We began with a nanobody of 123 residues: DVQLVESGGGLVQPGGSLRLSCVASGFSIRGRVMGWVRQAPGKGLEWVSYIIKNVFIRYADSVEGRFAISRDNAKNTLYLQMNRLKPEDTAVYYCAKEYSLNLGEPGKNMEIAGQGTQVTVSS

It sat against a DUF982 domain-containing protein from the Rhizobium/Agrobacterium group, our target: MQTPWTKPVVVAVGEPPVETTVATTQGASWALIEDWPIEEGPALLRALAMCTGVLERKNKPDEARSAFVEAAREAGVLVSA

A model of the two together, with the target as the first chain:
């Protein structure tokens, strides 16, 4: 499901960190799994749960966006929301 | 060269416990969705569990509450603690990585690469 979020989120992720624009729940899932600098945390858990729920068509995309912003803040990688 | 080596299976009585291990080589399990699948005699592959990072875990309904998946990224190793085992848990157990990020359909894109480890639950 590739429904764009109403406003993208920019995070600095990867090795070395690169500013990455995230505009969909699928893109957020990739960042959280492959490029995320921490392995645990309550906001990370919630973001994975919300993104999974959007992909299962149980949650709205902007709910995953909100959880992703909180996860990015928790991990110290939020650039703009 | 990607390898997944499962171990820890055996013969156990109903109600018993086993702990399975899966050592990966040729890739890092960090950054991957890892999981377990099983194949009972004469049946197809059945998804058992997956884990994302150290925090998000899903189980098949048939094992939830009895099995616990975990990972140790430093040892490149995945674990499955199996408690209160039942005869219907008898199967070859394989660890797997998800080759596609399809979180909405658990186990659909799980890829096995090892020989598995046999678990037999019998009186």
């Amino acid at each position: 499901m590739q429904t764009p979020w109403t406003k993208p989120v920019v995070v600095a992720v990867g090795e070395p960190p690169v500013e990455t624009t995230v505009a969909t729940t699928q893109g957020a899932s990739w960042a959280l799994i492959e490029d995320w600098p921490i392995e645990e945390g309550p906001a990370l858990l919630r973001a994975l749960a919300m993104c999974t729920g959007v992909l299962e068509r149980k949650n709205k995309p902007d709910e995953a966006r909100s959880a992703f912003v909180e996860a990015a803040r928790e991990a110290g990688v939020l650039v703009s929301a | 060269d990607v390898q997944l080596v499962e171990s820890g299976g055996g013969l156990v009585q109903p109600g018993g416990s086993l702990r399975l291990s899966c050592v990966a080589s040729g890739f890092s399990i960090r950054g991957r969705v890892m999981g377990w699948v099983r194949q009972a005699p004469g049946k197809g592959l059945e998804w058992v569990s997956y884990i994302i990072k150290n925090v998000f875990i899903r189980y098949a309904d048939s094992v939830e509450g009895r099995f616990a998946i975990s990972r140790d990224n430093a040892k490149n190793t995945l674990y499955l603690q199996m408690n209160r085992l039942k005869p219907e848990d008898t199967a070859v157990y394989y660890c797997a990585k998800e080759y596609s990020l399809n979180l909405g359909e658990p186990g659909k894109n799980m890829e096995i690469a090892g020989q598995g480890t046999q678990v037999t639950v019998s009186s």

Every complex here was modeled, and every binding outcome predicted rather than measured. Numbering is sequential along each chain, not by an antibody scheme.

The binder's Ile52, Val55, Phe56, Leu101 and Leu103 covered a largely hydrophobic, helical surface that included target Trp30, Ile33, Leu45, Leu48 and Leu55. Binder Arg30 and Lys53 formed salt bridges with target Glu39, and binder Arg58 with target Glu56. This was our initial reference, meaning the best design so far, from which each binder mutant was made.

The first mutant combined p.Tyr50Arg, p.Ile52Asn and p.Val55Lys. Tyr50 had grazed target Thr52, Ile52 had rested on target Ile33 and Leu48, and Val55 on target Glu40, Leu44 and Leu45. With these mutations, the binder was predicted to hold the target far less firmly. No reliable pose emerged, plausibly because polar groups suited those hydrophobic neighbors poorly.

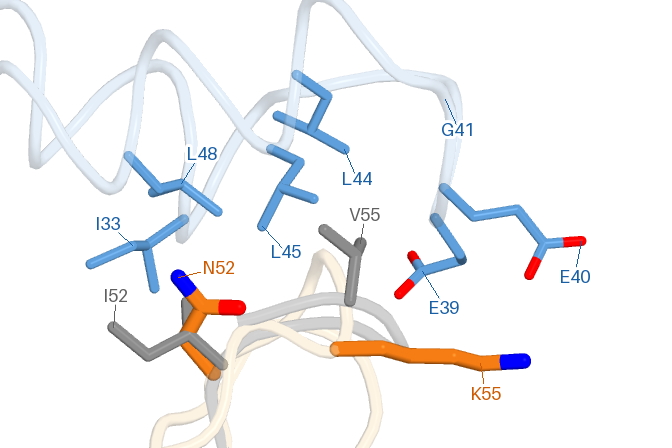
Mutations p.Ile52Asn and p.Val55Lys are overlaid on the reference pose near target Ile33, Leu44, Leu45 and Leu48, with old side chains gray, new ones orange and target residues blue. The close-ups each come from a single predicted structure, whose polar contacts are dashed; the text follows the consensus of the predictions, so the two can differ.

Next came p.Ser100Thr, at a serine with no stable target contact. Versus the reference, it was predicted to bind about equally well. Threonine found no steady partner either, so its extra methyl probably mattered little here.

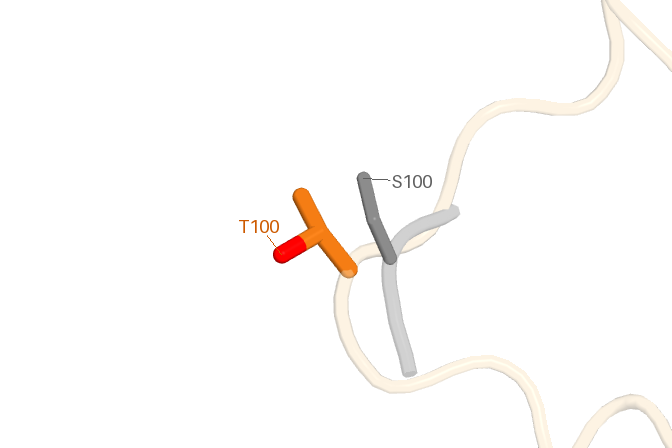
Mutation p.Ser100Thr is shown, with no target residue near enough to draw.

The binder was then changed by p.Tyr99Trp, where tyrosine had made no lasting contact. What followed for modeled binding was essentially no net effect. The larger ring likewise stayed unengaged.

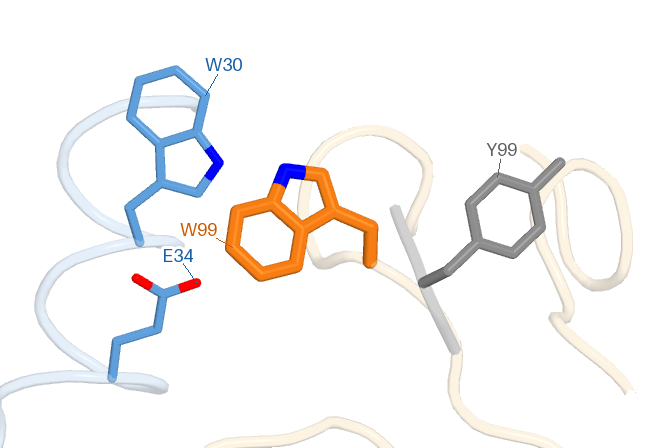
Mutation p.Tyr99Trp appears with target Trp30 and Glu34.

Another mutant carried p.Arg30Pro, p.Leu103Ile and p.Gly104Gln. Arg30 had paired with target Glu39, Leu103 had covered target Ile33 and Leu55, and Gly104 had brushed target Leu55 and Glu56. The modeled binder held the target less firmly. Ile103 met target Gln26 and Leu55, and Gln104 made only glancing contacts. Pro30 could not keep the salt bridge, a likely contributor.

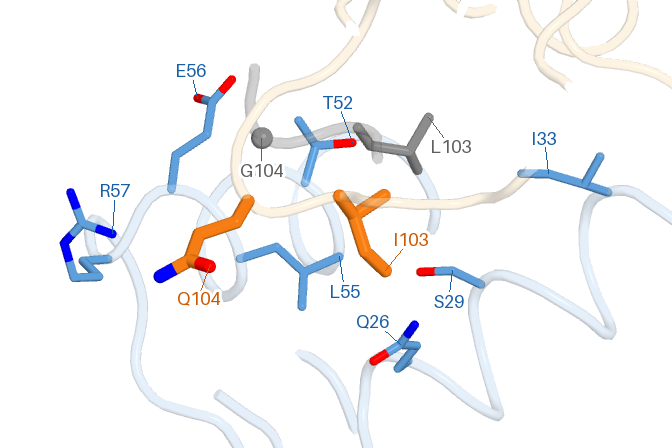
Mutations p.Leu103Ile and p.Gly104Gln appear with target Gln26, Ile33, Leu55 and Glu56.

Mutation p.Arg58Leu replaced the partner of target Glu56. Versus the reference, it was predicted to bind far worse. The pose became uncertain, and this single change suggested that the charge pair was an important anchor.

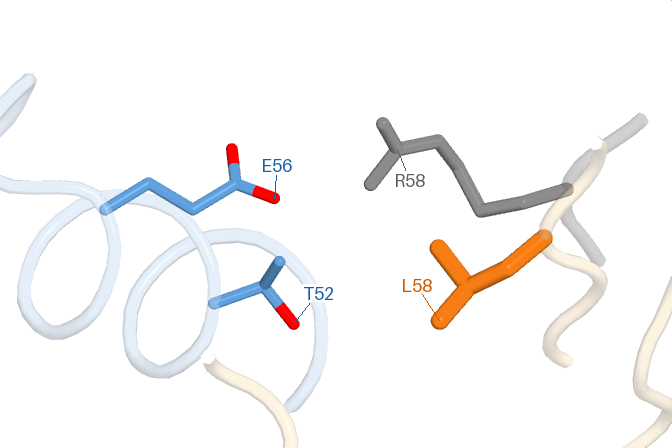
Mutation p.Arg58Leu is shown beside target Thr52 and Glu56.

Then came p.Leu101Thr with p.Gly104Met. Leu101 had lain against target Trp30 and Ile33, its backbone hydrogen-bonded to target Gln26, while Gly104 had made little contact. Computed binding showed no real change. Thr101 touched target Trp30, Ile33 and Glu34, hydrogen-bonding to the tryptophan, and Met104 reached target Leu55. Gains perhaps balanced losses.

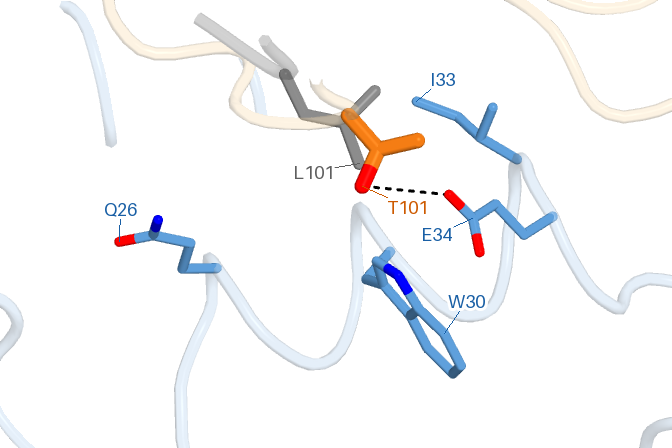
Mutation p.Leu101Thr appears among target Gln26, Trp30, Ile33 and Glu34.

The next mutant joined p.Ile52Val, p.Phe56Tyr and p.Asn102Gly. Ile52 had contacted target Ile33 and Leu48, Phe56 had spanned target Leu45, Leu48, Ala49 and Thr52, and Asn102 had lacked a steady partner. With these, the binder was predicted to hold the target far more firmly, and it became the reference. Val52 and Tyr56 kept the same neighbors, Gly102 grazed target Leu55, and binder Leu101 now leaned on that leucine. A better fit or a more pliable loop might have helped, but no one mutation could claim the credit.

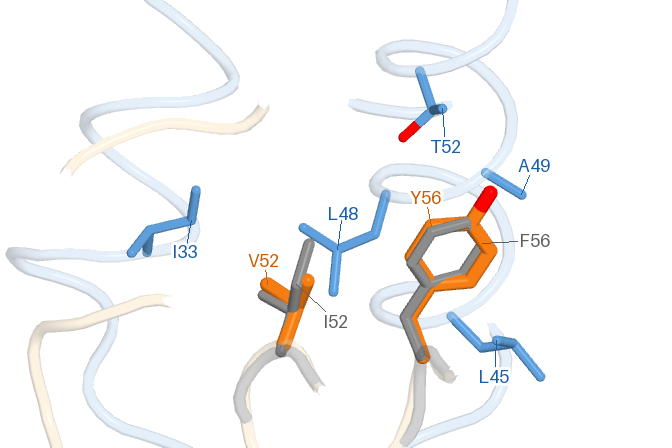
Mutations p.Phe56Tyr and p.Ile52Val appear with target Ile33, Leu45, Leu48, Ala49 and Thr52.

On that background, p.Arg30Gly and p.Val52Thr altered a partner of target Glu39 and the valine against target Ile33 and Leu48. Versus the new reference, predicted binding was far worse. No dependable pose remained. Losing a salt bridge, placing a hydroxyl among hydrocarbons, or both could have been responsible.

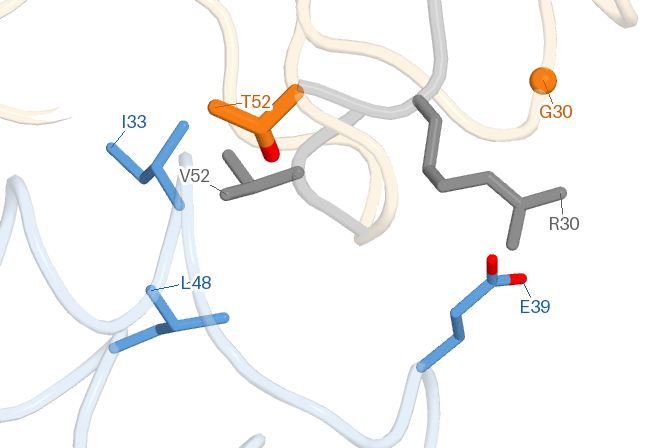
Mutations p.Val52Thr and p.Arg30Gly are shown with target Ile33, Glu39 and Leu48.

Mutation p.Leu103Pro changed a leucine that by now only skimmed target Gln26 and Leu55. No net effect on binding was predicted, and the leucine stayed. Proline skimmed the same residues. Binder Ser100 and Leu101 gained hydrogen bonds to target Ser29 and Gln26, respectively, but Leu101 lost some packing, possibly an even trade.

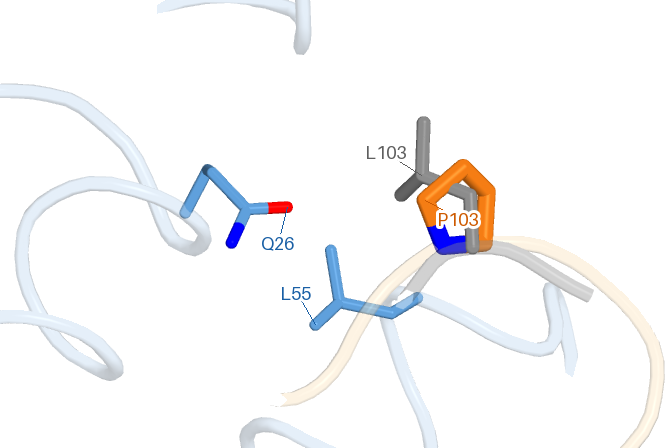
Mutation p.Leu103Pro appears beside target Gln26 and Leu55.

Next, p.Gly104Tyr replaced the glycine lightly touching target Leu55 and Glu56. With it, the modeled binder held the target less firmly. Tyrosine merely brushed target Glu56, and binder Leu101 came off target Leu55. Perhaps the ring disturbed the loop without offering packing in return.

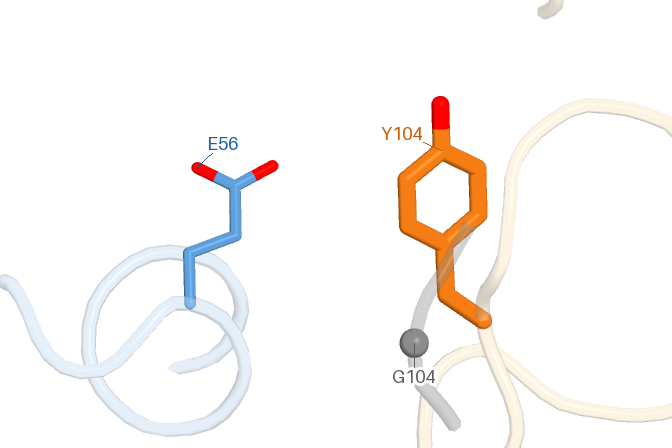
Mutation p.Gly104Tyr is shown near target Glu56, with the old binder overlaid on the new pose.

Mutation p.Tyr56Leu exchanged the ring lying across target Leu45, Leu48, Ala49 and Thr52. Versus the reference, it was predicted to bind far worse. Leucine kept the other neighbors but missed target Thr52, and binder Asn54 and Leu101 also lost packing. Hydrophobicity alone apparently could not replace tyrosine's reach and shape.

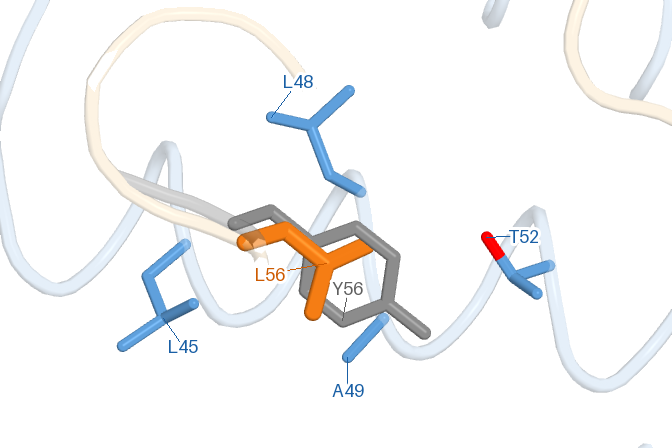
Mutation p.Tyr56Leu appears against target Leu45, Leu48, Ala49 and Thr52.

The binder was then changed by p.Val52Ile, p.Tyr56Phe and p.Ser100Thr, restoring two starting residues around target Leu48 and replacing a serine that had grazed target Trp30 and Ile33. What followed was a large predicted impairment. Ile52 and Phe56 kept the same partners, Thr100 had no steady one, and binder Lys53 and Asn54 lost some packing. The contacts explained little, but since p.Ser100Thr had been neutral earlier, Val52, Tyr56 or both probably mattered.

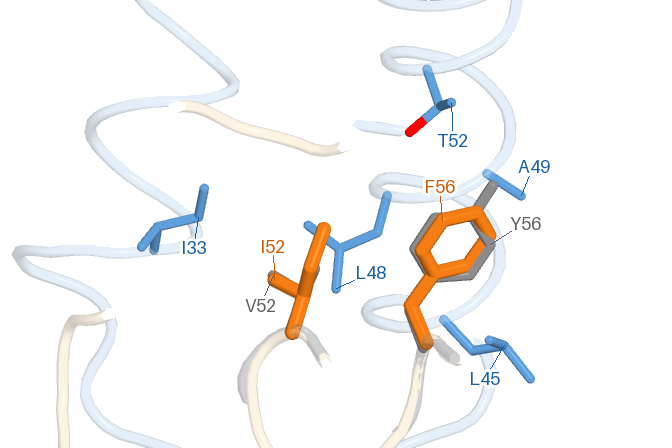
Mutations p.Tyr56Phe and p.Val52Ile appear with target Ile33, Leu45, Leu48, Ala49 and Thr52.

Another mutant paired p.Arg30Tyr with p.Tyr56Ala, at the salt bridge to target Glu39 and the ring on the target's Leu48 helix. With both, the binder was expected to hold the target far less firmly. It could not be placed reliably, plausibly because a charge and a broad packing surface had gone together.

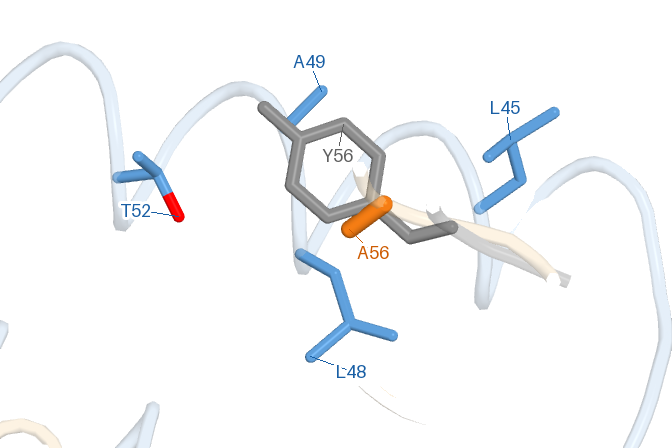
Mutation p.Tyr56Ala is shown with target Leu45, Leu48, Ala49 and Thr52.

Then came p.Val55Lys and p.Leu101Gln. Val55 had nestled against target Glu40, Leu44 and Leu45, and Leu101 against target Ser29, Ile33, Thr52 and Leu55. Versus the reference, computed binding was far worse, with no trustworthy pose. Position 101 had accepted polar threonine, whereas both Lys55 mutants lost their pose, so suspicion fell on the lysine, though it was never tested alone.

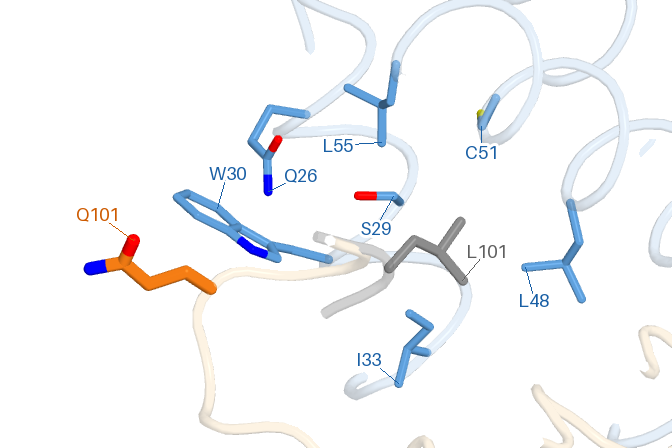
Mutation p.Leu101Gln is overlaid on the reference pose near target Ser29, Trp30, Ile33 and Leu55.

Mutations p.Gly31Arg and p.Ser100Thr changed a glycine just touching target Ile33 and Glu34, and a serine just touching target Trp30 and Ile33. What followed for predicted binding was enhancement, and this mutant became the reference. Arg31 formed a salt bridge with target Asp35 and a hydrogen bond to the backbone of target Glu34, while Thr100 settled against target Trp30. Hydrogen bonds also linked binder Tyr56 to target Thr52, and the backbones of binder Gly104 and target Leu55. Arginine plausibly suited this acidic patch, though threonine may have shared the credit.

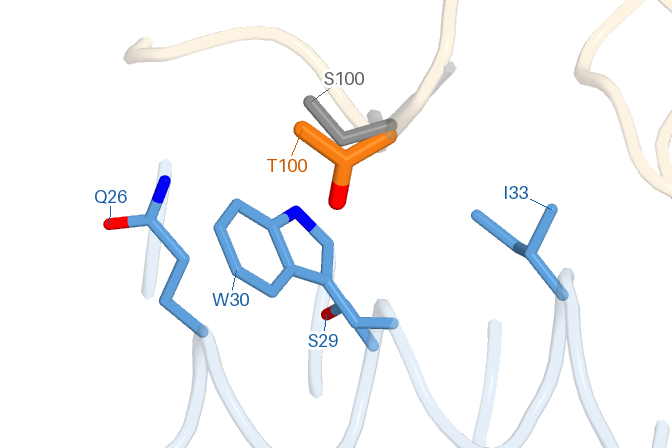
Mutation p.Ser100Thr appears among target Gln26, Ser29, Trp30 and Ile33.

The next mutant carried p.Val52Ile, p.Leu103Val and p.Pro106Leu. Val52 had sat on target Ile33 and Leu48, Leu103 had skimmed target Gln26 and Leu55, and Pro106 target Glu56. With these, the modeled binder held the target less firmly. Ile52 kept its partners, Val103 grazed target Met1, and Leu106 found nothing steady. The hydrogen bonds to target Thr52 and Leu55 disappeared, which may have contributed.

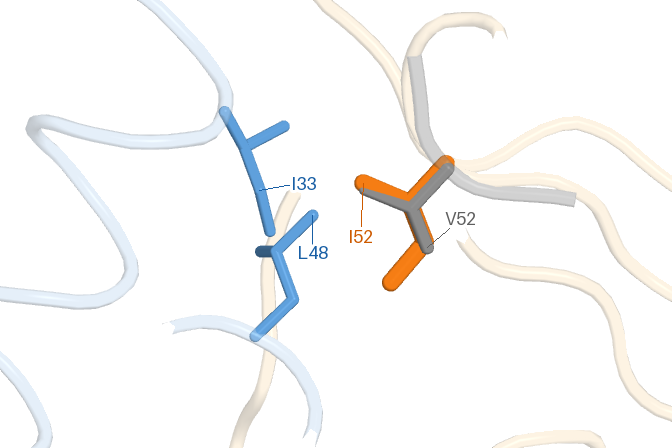
Mutation p.Val52Ile is shown beside target Ile33 and Leu48.

Mutations p.Arg30Lys, p.Val52Leu and p.Leu103Phe changed the same valine and leucine, plus the arginine paired with target Glu39. Versus the reference, this mutant was predicted to bind worse. Phe103 gained packing against target Gln2 and Leu55, but Lys30 made no salt bridge and Leu52 lost target Ile33. Side-chain geometry seemed to matter even where charge and hydrophobicity were preserved.

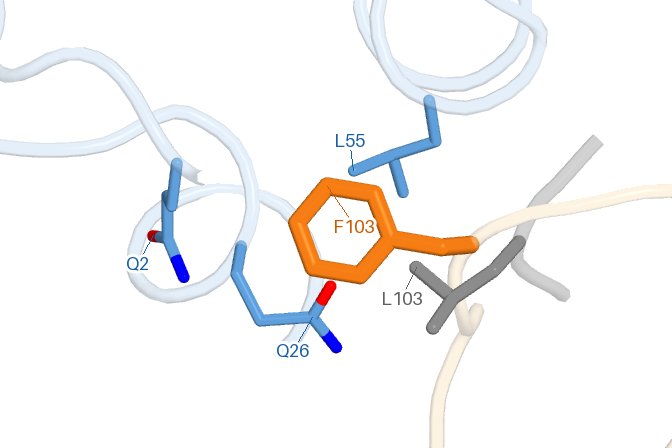
Mutation p.Leu103Phe appears with target Gln2, Gln26 and Leu55.

The binder was next changed by p.Val52Tyr, p.Arg58His and p.Gly104Lys. The old residues had supplied, respectively, packing against target Ile33 and Leu48, the bridge to target Glu56, and a backbone hydrogen bond to target Leu55. A large predicted impairment followed, without a credible pose. Tyrosine may have crowded the site, and the shorter, mostly neutral histidine was unlikely to sustain the bridge.

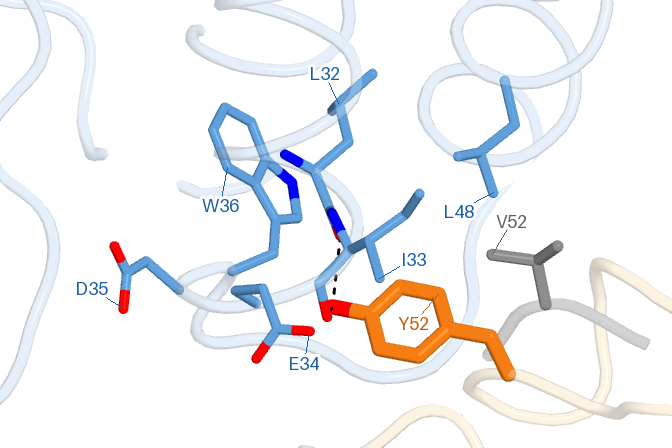
Mutation p.Val52Tyr is shown among target Leu32, Ile33, Trp36 and Leu48.

Mutation p.Leu103Pro then recurred, at a leucine still only brushing target Gln26 and Leu55. With it, the binder was predicted to hold the target more firmly, and it became the reference. Proline itself touched little, but binder Tyr99 now met target Trp30, Thr100 hydrogen-bonded to the backbone of target Ser29, and the Leu101 backbone to target Gln26. Some contacts went, including binder Gly104's bond to target Leu55. Proline may have favored a loop shape that paid off only with Arg31 or Thr100 present, since it had been neutral before.

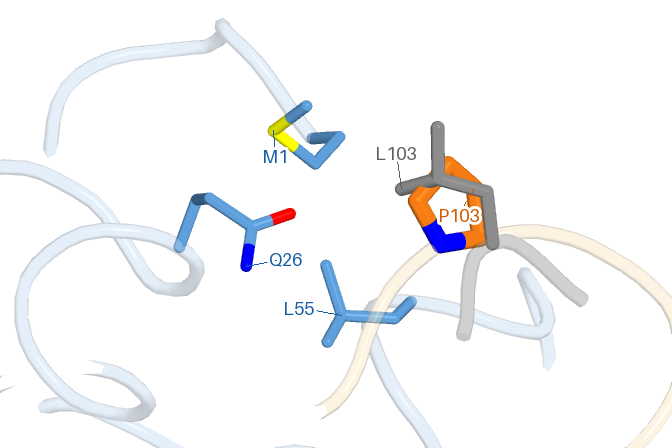
Mutation p.Leu103Pro appears with target Met1, Gln26 and Leu55.

That mutant was the best overall, predicted to bind far better than the start, with a confidently modeled interface. It carried p.Gly31Arg, p.Ile52Val, p.Phe56Tyr, p.Ser100Thr, p.Asn102Gly and p.Leu103Pro.

Its sequence was: DVQLVESGGGLVQPGGSLRLSCVASGFSIRRRVMGWVRQAPGKGLEWVSYIVKNVYIRYADSVEGRFAISRDNAKNTLYLQMNRLKPEDTAVYYCAKEYTLGPGEPGKNMEIAGQGTQVTVSS

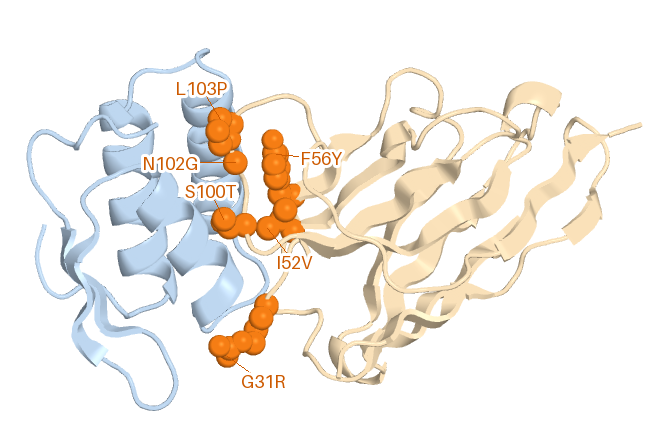
The whole final complex shows the target in pale blue and the binder in pale orange, with side chains that differ from the start as orange spheres.

So what did this target want? At the center, the predictions favored compact valines at binder positions 52 and 55, against target Ile33, Leu44, Leu45 and Leu48, and a tyrosine at 56 that covered the helix and hydrogen-bonded to target Thr52. Around that, they favored positive partners for the acids: binder Arg30 and Lys53 for target Glu39, supported by hydrogen bonds from binder Asn54 and Asn73, and binder Arg58 for target Glu56. Binder Arg31 accompanied a gain, although its salt bridge was not among the final design's main contacts.

They also favored a binder loop with Gly102 and Pro103, presenting Tyr99, Thr100 and Leu101 to target Gln26, Ser29, Trp30 and Ile33. The clearest things to avoid in the binder were leucine at 56 or 58, followed by tyrosine at 104. On the less direct evidence of combined mutations, the predictions also disfavored replacing Arg30, putting a charge at 55, or making position 52 polar or larger than valine.